The target is RelE, an addiction module toxin from Bacteria candidate phyla; the sequence used may be one domain of the protein. Its site spans an N-terminal loop and strand, neighbouring helices and part of a later strand. The binder is a nanobody, numbered sequentially along its chain rather than by an antibody scheme. All structures and binding effects described here are computed, not measured.

Target sequence: MPLDSSYSIVVDKKFHKYIEKNLPQQLKKVFDRKLGYLSENPSHPSLNTNPYNVSNKTLKYLGVDAVYEFYINRGFRCIFYVIRAKKQIILAFVGNHEDVKRRFG

Starting nanobody: QVQLVESGGGLVQAGGSLRLSCAASGFTLSLYPVHWYRQAPGKEREWVAAISKSGGRTHYADSVKGRFTISRDNAKNTVYLQMNSLKPEDTAVYYCNVFVPSIYEPLGSYWGQGTQVTVSS

In silico complex, binder last:
């Protein structure tokens, strides 16, 4: 089923550190707007949320049902997890393409 | 100094009704969707209901559909959960929850302290 506004959003404990480490200052306003769209509806048309492919082993290790991404701009993206039974989205990571590849393969 | 305060809980007999309130201080609740969760003793916190910031979209867990109604009064900075036809299984501490999606304010998920609902048979 598509993600909808029934999902609550929590922030992984390291997420603020990833923002500080990986998100350029000039993209903070854009990211702020994208977070607003996410909070209204994870499937908001302006957000362009897509599944992020990870192995079933990784899903089991993380304890989540799915991994998703949305682009902040062409070079940077935000990764979040979904736990469907809890109606929960977990904001997990922010980075450029190489940062995401290094973290998730 | 962002705070959410739940109220309206209490002891009620099965079949009865309660209305819970979630009042916000330190921020404008109308900017955010609001969720209700509950936690029974010895169980994990479970999702109950959600309302969009405008109030135009609502969602309910299957276990409460048709019995509970979430609503909001943005002028009063408050969200409500009307609980009808209460069952002993509804006994739990009820929490409201807001996600603040702005890195210019403390980004995060905020919870109240909860209000106890006890449904006796």
């Amino acid at each position: 089923m598509p993600l909808d506004s029934s999902y609550s959003i929590v922030v992984d404990k390291k997420f603020h550190k990833y923002i500080e480490k990986n998100l350029p200052q000039q993209l903070k306003k854009v990211f702020d707007r994208k977070l607003g769209y996410l909070s209204e509806n994870p499937s908001h048309p302006s957000l362009n949320t897509n599944p992020y492919n990870v192995s079933n082993k990784t899903l089991k290790y993380l304890g989540v049902d799915a991994v998703y991404e949305f682009y902040i701009n062409r070079g940077f993206r935000c990764i979040f997890y979904v736990i469907r039974a809890k109606k929960q989205i977990i904001l997990a990571f922010v980075g450029n393409h190489e940062d995401v590849k290094r973290r998730f393969g | 100094q962002v705070q959410l305060v739940e109220s309206g809980g209490g002891l009620v007999q099965a079949g009865g009704s309660l209305r819970l309130s979630c009042a916000a201080s330190g921020f404008t609740l109308s900017l955010y969707p609001v969720h209700w969760y509950r936690q029974a003793p010895g169980k994990e916190r479970e999702w109950v209901a959600a309302i969009s910031k405008s109030g135009g979209r609502t969602h309910y867990a299957d276990s409460v559909k048709g019995r509970f109604t979430i609503s909001r009064d943005n002028a009063k900075n408050t969200v409500y959960l009307q609980m009808n036809s209460l069952k002993p299984e509804d006994t739990a501490v009820y929490y409201c929850n807001v996600f603040v999606p702005s890195i210019y304010e403390p980004l995060g998920s905020y919870w109240g302290q909860g209000t106890q609902v006890t449904v006796s048979s």

Initially, the binder's His35 and Tyr37 hydrogen-bond to the target's Ser6 backbone and Ser8, respectively. CDR3 runs from the target's Ile9 across its helices, reaching Phe15, Phe31, Asp32 and Leu35, while CDR2 sits near target Glu40. Each design is compared with its parent, the best design up to that point.

Pro33Ile in CDR1 with Pro101Arg in CDR3 is predicted to bind far worse than the parent. Pro33 only grazes target Ser39 and Glu40, while Pro101 rests on target Leu35, Gly36 and Ser39. Arginine may be too bulky there, but the variant has no reliable pose in which to check.

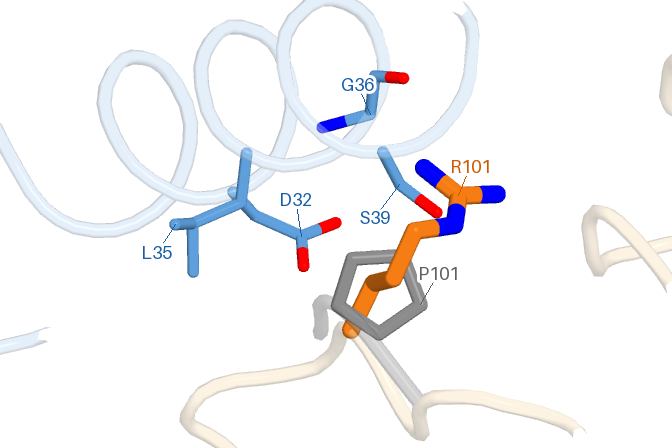
Pro101Arg beside target Asp32, Leu35, Gly36 and Ser39, with the old side chain gray, the new one orange and target residues blue. Only one of the repeated predictions is pictured each time, with dashes for its possible hydrogen bonds; some don't hold up in repeat predictions, and the text doesn't count them.

For Leu107Ile in CDR3, the model expects binding to fall. Leucine packs against target Phe15 and Leu35 and makes a backbone hydrogen bond to His16; isoleucine merely brushes Leu35 and Leu91. Binder Ser102 also loses its bond to target Asp32. Branching close to the backbone probably fits this hydrophobic patch poorly.

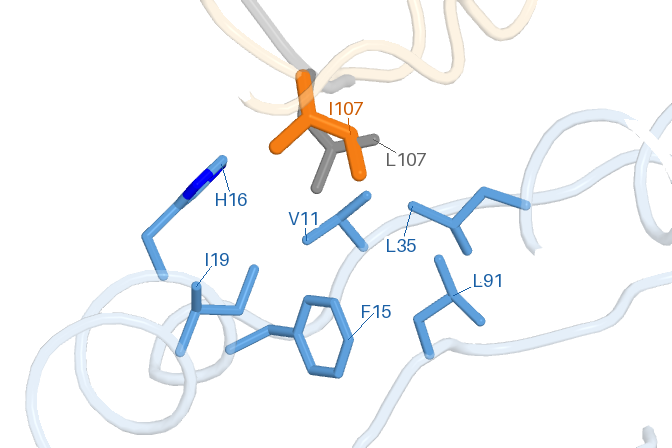
Leu107Ile among target Val11, Phe15, His16, Ile19, Leu35 and Leu91.

The variant with Lys53Tyr in CDR2 and Gly108Ala in CDR3, modelled with the target, seems a weaker binder. Tyr53 packs and hydrogen-bonds with target Glu40, which lysine hardly reaches, and position 108 stays at the edge of target Val11. These contacts do not explain the decline.

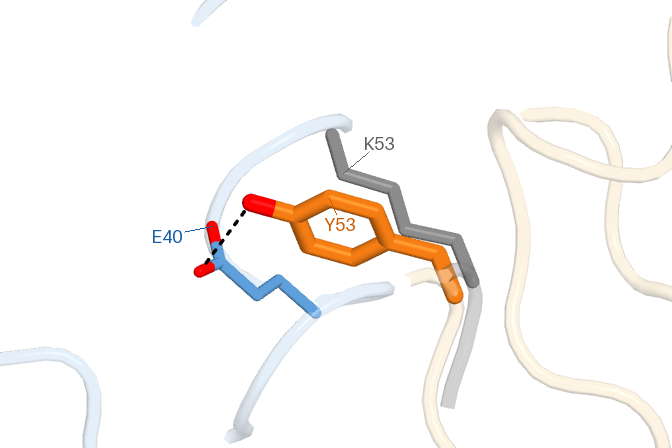
Lys53Tyr next to target Glu40.

His35Met in CDR1 with Asn97His in CDR3 is predicted to be detrimental to binding. Methionine keeps the packing on target Ser6, Tyr7 and Ser8 but loses the hydrogen bond to the Ser6 backbone. His97, replacing a residue in marginal contact, bonds to the backbone of target Ile9, perhaps too little compensation.

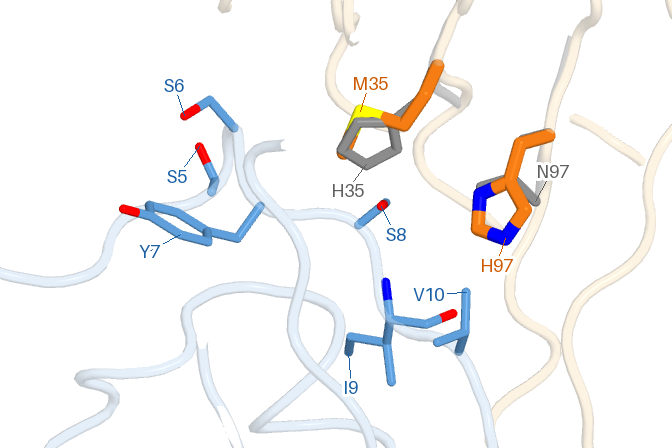
His35Met and Asn97His along target Ser5 to Val10.

Pro101Ala comes out about level with the parent in predicted binding. Alanine keeps target Leu35 while giving up Gly36 and Ser39, suggesting that a small side chain suffices here. The parent retains proline.

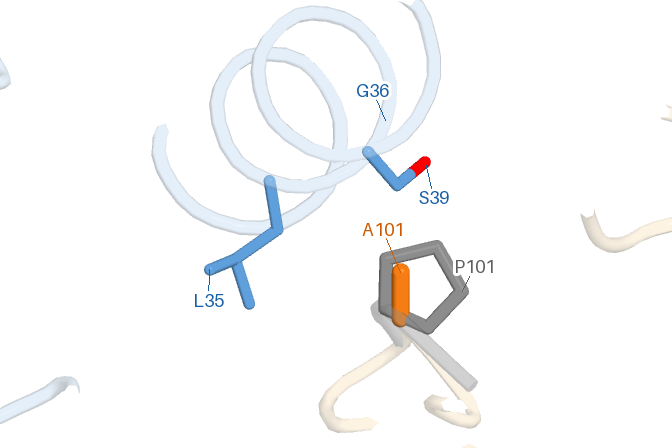
Pro101Ala facing target Leu35, Gly36 and Ser39.

With Ser102Ile and Tyr104Gly, both in CDR3, the model expects binding to rise. Ile102 packs against target Asp32 where serine formed a hydrogen bond. Gly104 gives up tyrosine's contacts with target Lys28, Lys29 and Asp32, while binder Ile103 gains target Ile19. Added nonpolar surface or a more flexible loop could be responsible. Both substitutions carry forward.

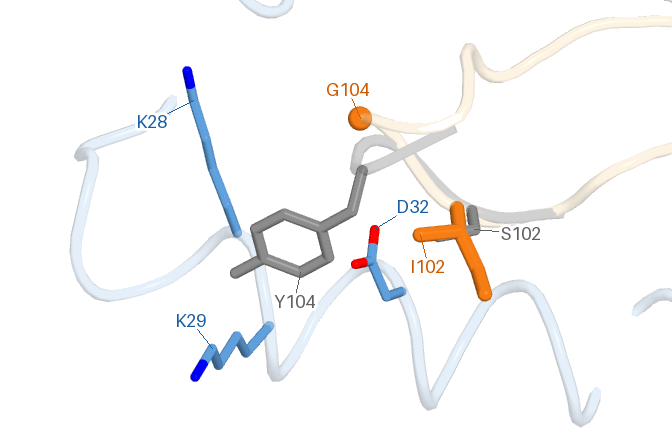
Ser102Ile and Tyr104Gly near target Lys28, Lys29 and Asp32.

Modelled in complex, the Ile103Arg variant appears a much weaker binder. In the parent, this CDR3 isoleucine lies against target Ile19, Lys28 and Phe31, a largely nonpolar setting that probably disfavors a charge. The pose shifts, taking Arg103 to target Val11, Leu62, Gly63 and Ile90, and binder His35 loses its hold on the target's N-terminal segment.

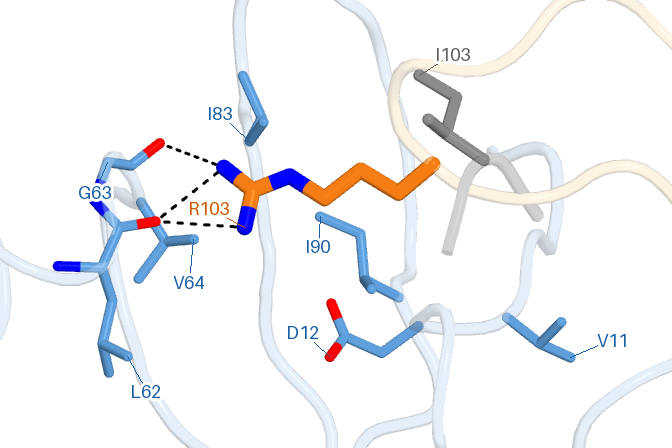
Ile103Arg near target Val11, Leu62, Gly63 and Ile90, with the parent laid onto the new pose.

Lys53Leu with Pro101Phe is expected to be strongly detrimental. Leucine cannot keep the salt bridge that Lys53 makes with target Glu40 in this parent. The nanobody docks differently, with Leu53 on target Ile9 and Leu35, and Phe101 leaving Leu35 and Gly36 for target Asp12, Tyr81 and Ile90. The ring may not fit against the helix.

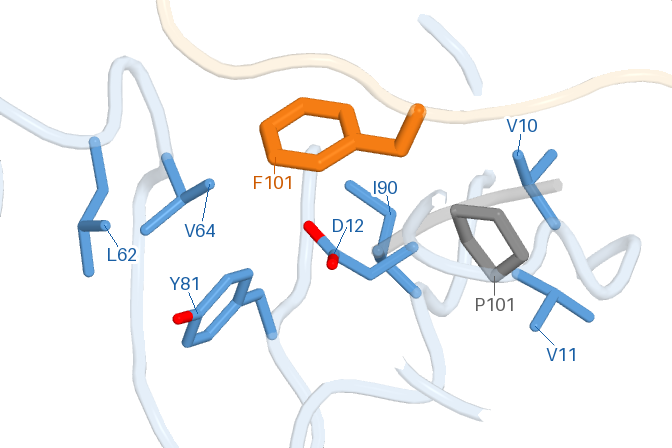
Pro101Phe near target Val11, Asp12, Tyr81 and Ile90, with the parent laid onto the new pose.

Against the parent, His35Ile with Lys53Arg is predicted to be far worse. No dependable pose emerges. Isoleucine cannot reproduce histidine's hydrogen bond to the target backbone, a plausible cause, though the change at the lysine that pairs with target Glu40 is not tested separately.

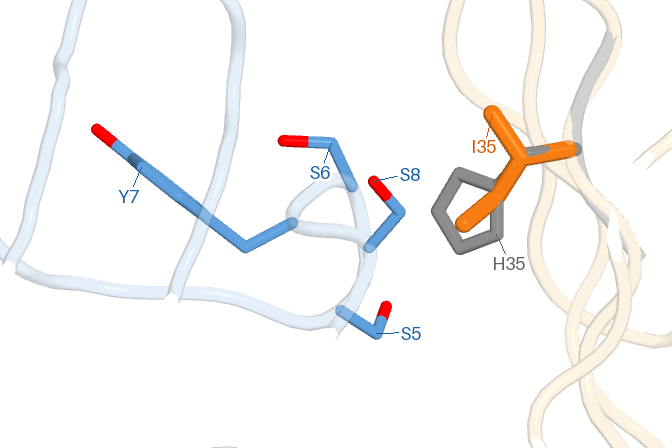
His35Ile beside target Ser5 to Ser8, with the variant laid onto the parent's pose.

For Lys53Arg with Leu107Met, the model expects stronger binding. Arg53 gives up the bridge to target Glu40 and has no stable partner. Met107 packs on target Val11 and Phe15, where leucine met Phe15, His16 and Leu35. The pose shifts: binder His35 now bonds to the backbone of target Ser39, and framework Trp47 to that of target Ser5. Flexible methionine may permit this reseating, although neither substitution is isolated. The pair carries forward.

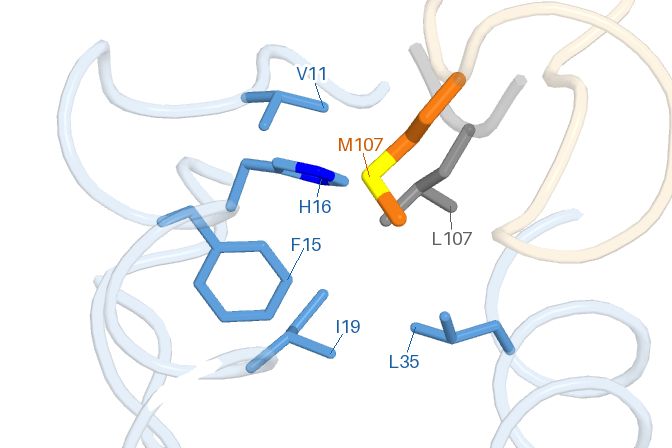
Leu107Met among target Val11, Phe15, His16, Ile19 and Leu35.

The design combining Ile103Pro and Met107Leu is modelled as a weaker binder. Proline loses isoleucine's packing on target Lys29 and Asp32 and its backbone hydrogen bond to Asp32, and binder Ile102 lets go of target Lys28 and Phe31. Leu107 keeps methionine's partners and adds target Leu35, so suspicion falls on proline, which has no amide hydrogen to donate.

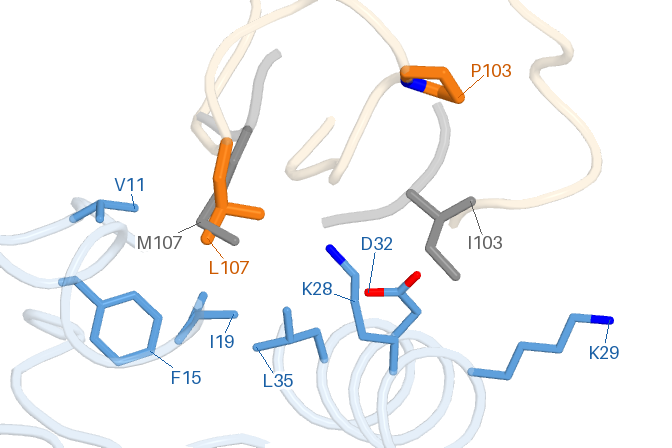
Ile103Pro and Met107Leu with target Val11, Phe15, Lys29, Asp32 and Leu35.

Pro33Lys with Ile103Arg is predicted to harm binding severely. Lys33 trades proline's packing on target Glu40 for hydrogen bonds to the backbone of Ser5, Ser39 and Glu40. Arg103 keeps target Asp32 but loses Lys29. The pose shifts and the backbone bonds made by binder His35 and Trp47 break, which may outweigh the new ones.

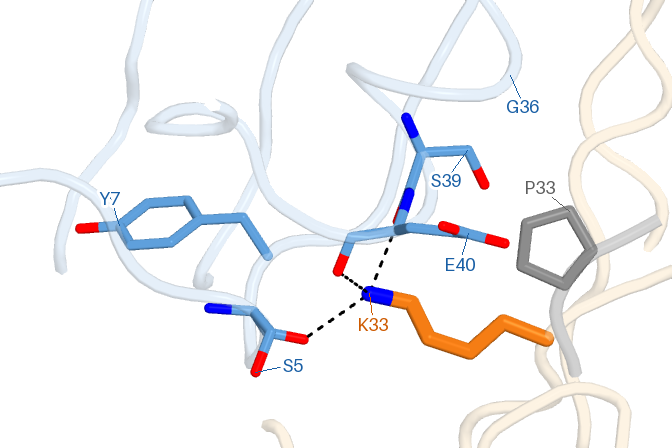
Pro33Lys near target Ser5, Ser39 and Glu40.

His35Ser with Ser109Thr in CDR3 falls far below the parent in predicted binding. The model cannot place this variant with confidence. Both original residues bond to target backbone, His35 at Ser39 and Ser109 at Ile9. Serine may be too short for the former role, or threonine too crowded for the latter.

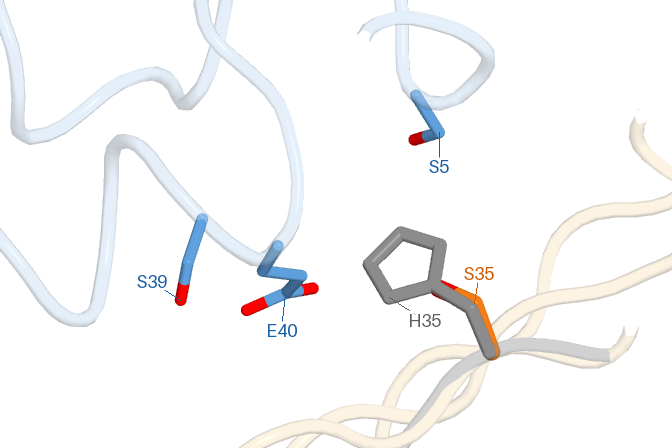
His35Ser near target Ser5, Ser39 and Glu40, with the variant laid onto the parent's pose.

For Phe99Tyr in CDR3, the model expects binding to drop sharply. The ring still meets target Ile9, Val11 and Ser39 but loses Leu91, and binder Met107 loses target Val11. The only addition is a hydroxyl, which this mostly hydrophobic pocket probably cannot accommodate or satisfy.

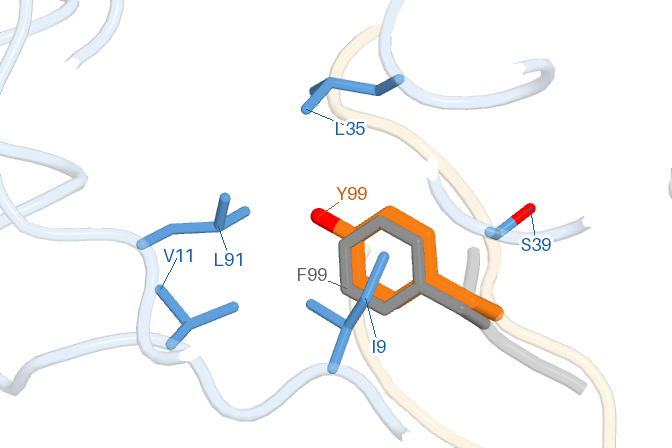
Phe99Tyr among target Ile9, Val11, Leu35, Ser39 and Leu91.

The Glu105Ile variant, modelled with the target, appears a stronger binder and becomes the parent. Neither side chain at this CDR3 position makes lasting contact with the target, and the new proximity of binder Arg53 to target Arg33 should be repulsive. The contacts do not explain the gain; loop shape or overall charge might.

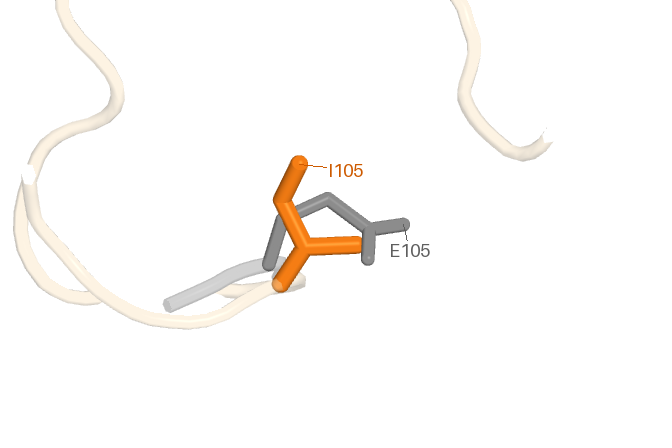
Glu105Ile, with no target residue close enough to be drawn.

Pro33Ala with Ile102Asn is expected to be highly detrimental. Alanine preserves the packing on target Glu40. Ile102 by now lies against target Lys28, Phe31 and Asp32, with a backbone hydrogen bond to Asp32, whereas asparagine only skims Asp32. Losing that nonpolar anchor is the likelier cause.

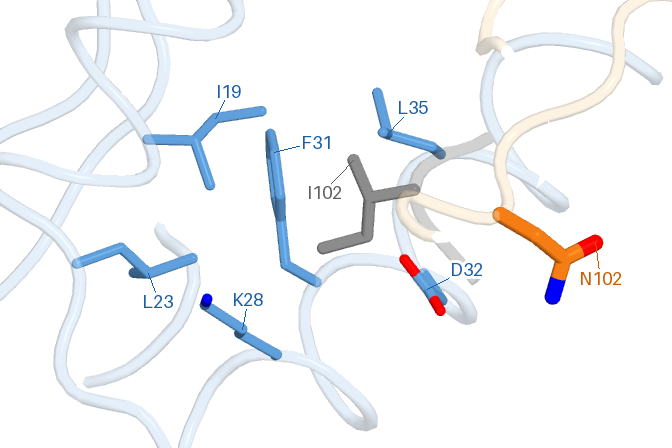
Ile102Asn near target Lys28, Phe31 and Asp32.

Pro33Asn with Arg57Leu in CDR2 is predicted to be far worse than the parent. Leucine forfeits arginine's packing and salt bridge with target Glu40 and just reaches target Ser5. Asn33 bonds to the backbone of target Ser39 and Glu40, but the pose shifts and binder His35 and Trp47 lose their backbone bonds. Either substitution could drive this.

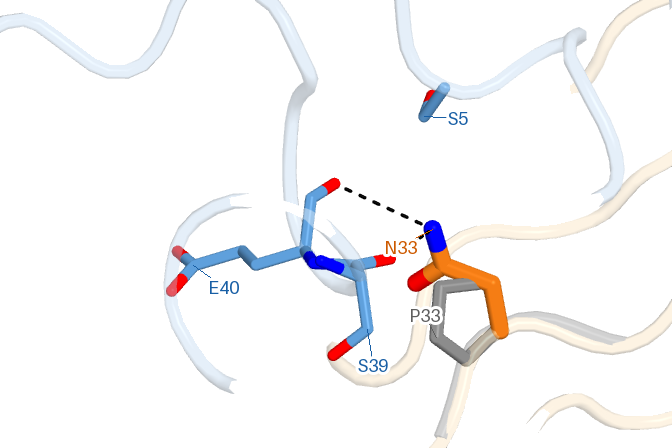
Pro33Asn near target Ser5, Ser39 and Glu40, with the parent laid onto the new pose.

With Phe99Tyr and Ile102Trp together, the model expects a steep fall in binding. No trustworthy pose remains for these positions, which in the parent cover target Ile9, Leu91 and Phe31. Tyrosine alone is already predicted to be costly, so little can be concluded about tryptophan.

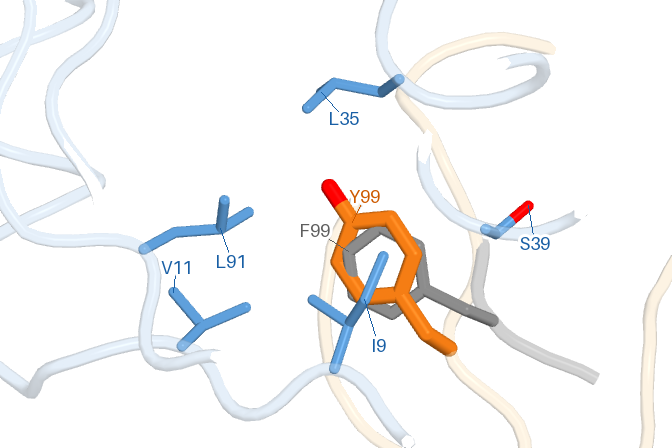
Phe99Tyr with target Ile9, Val11, Leu35, Ser39 and Leu91.

The design with Ser52Lys in CDR2 and Ile102Asn is modelled as a much weaker binder. Where serine scarcely meets target Glu40, lysine bonds to the backbone of target Ser5, Tyr7 and Ser39. The pose shifts, binder His35 loses its bond to Ser39, and Asn102 again gives up target Lys28 and Phe31. The added polar contacts apparently cannot repay these losses.

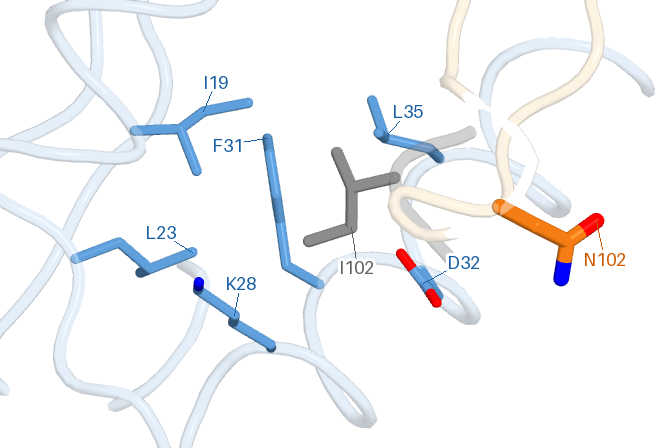
Ile102Asn beside target Ile19, Lys28, Phe31 and Asp32.

The best design overall carries Lys53Arg, Ser102Ile, Tyr104Gly, Glu105Ile and Leu107Met. It is predicted to bind far better than the starting nanobody, with a confidently modelled interface.

Final nanobody: QVQLVESGGGLVQAGGSLRLSCAASGFTLSLYPVHWYRQAPGKEREWVAAISRSGGRTHYADSVKGRFTISRDNAKNTVYLQMNSLKPEDTAVYYCNVFVPIIGIPMGSYWGQGTQVTVSS

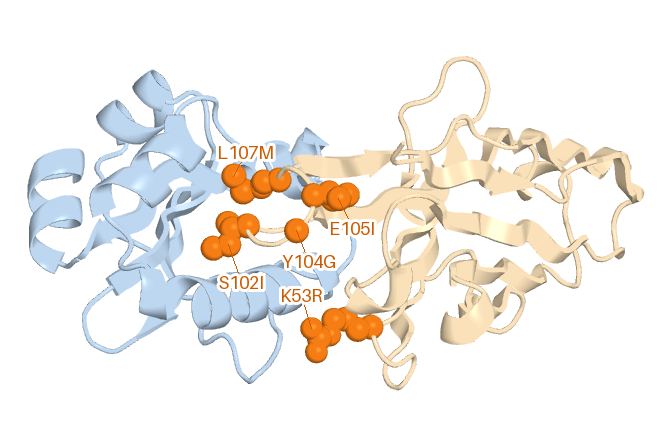
The final complex, with the target pale blue, the binder pale orange and side chains that differ from the start as orange spheres.

The predictions favor a CDR3 that covers the target's hydrophobic surface with closely fitting nonpolar side chains. Binder position 99 wants phenylalanine, without a hydroxyl, against target Ile9, Val11 and Leu91. Isoleucines at 102 and 103 pack along the target helix from Lys28 to Asp32 and bond to Asp32 through their backbones. Methionine at 107 suits target Val11, Phe15, His16 and Ile19, and position 101 does best small, as proline or alanine. Gly104, Ile105 and Arg53 belong to the best design without a contact to explain their presence.

Around this core, the predictions favor keeping the binder's His35, Trp47 and Ser109 bonded to target backbone, and Pro33 and Arg57 against target Glu40. Every design replacing Pro33 or His35 is predicted to be weaker, though always with a second substitution present. The predictions argue against bulk at 101, asparagine at 102, arginine or proline at 103, isoleucine at 107, and new hydrogen bonds that come at the expense of the existing anchors.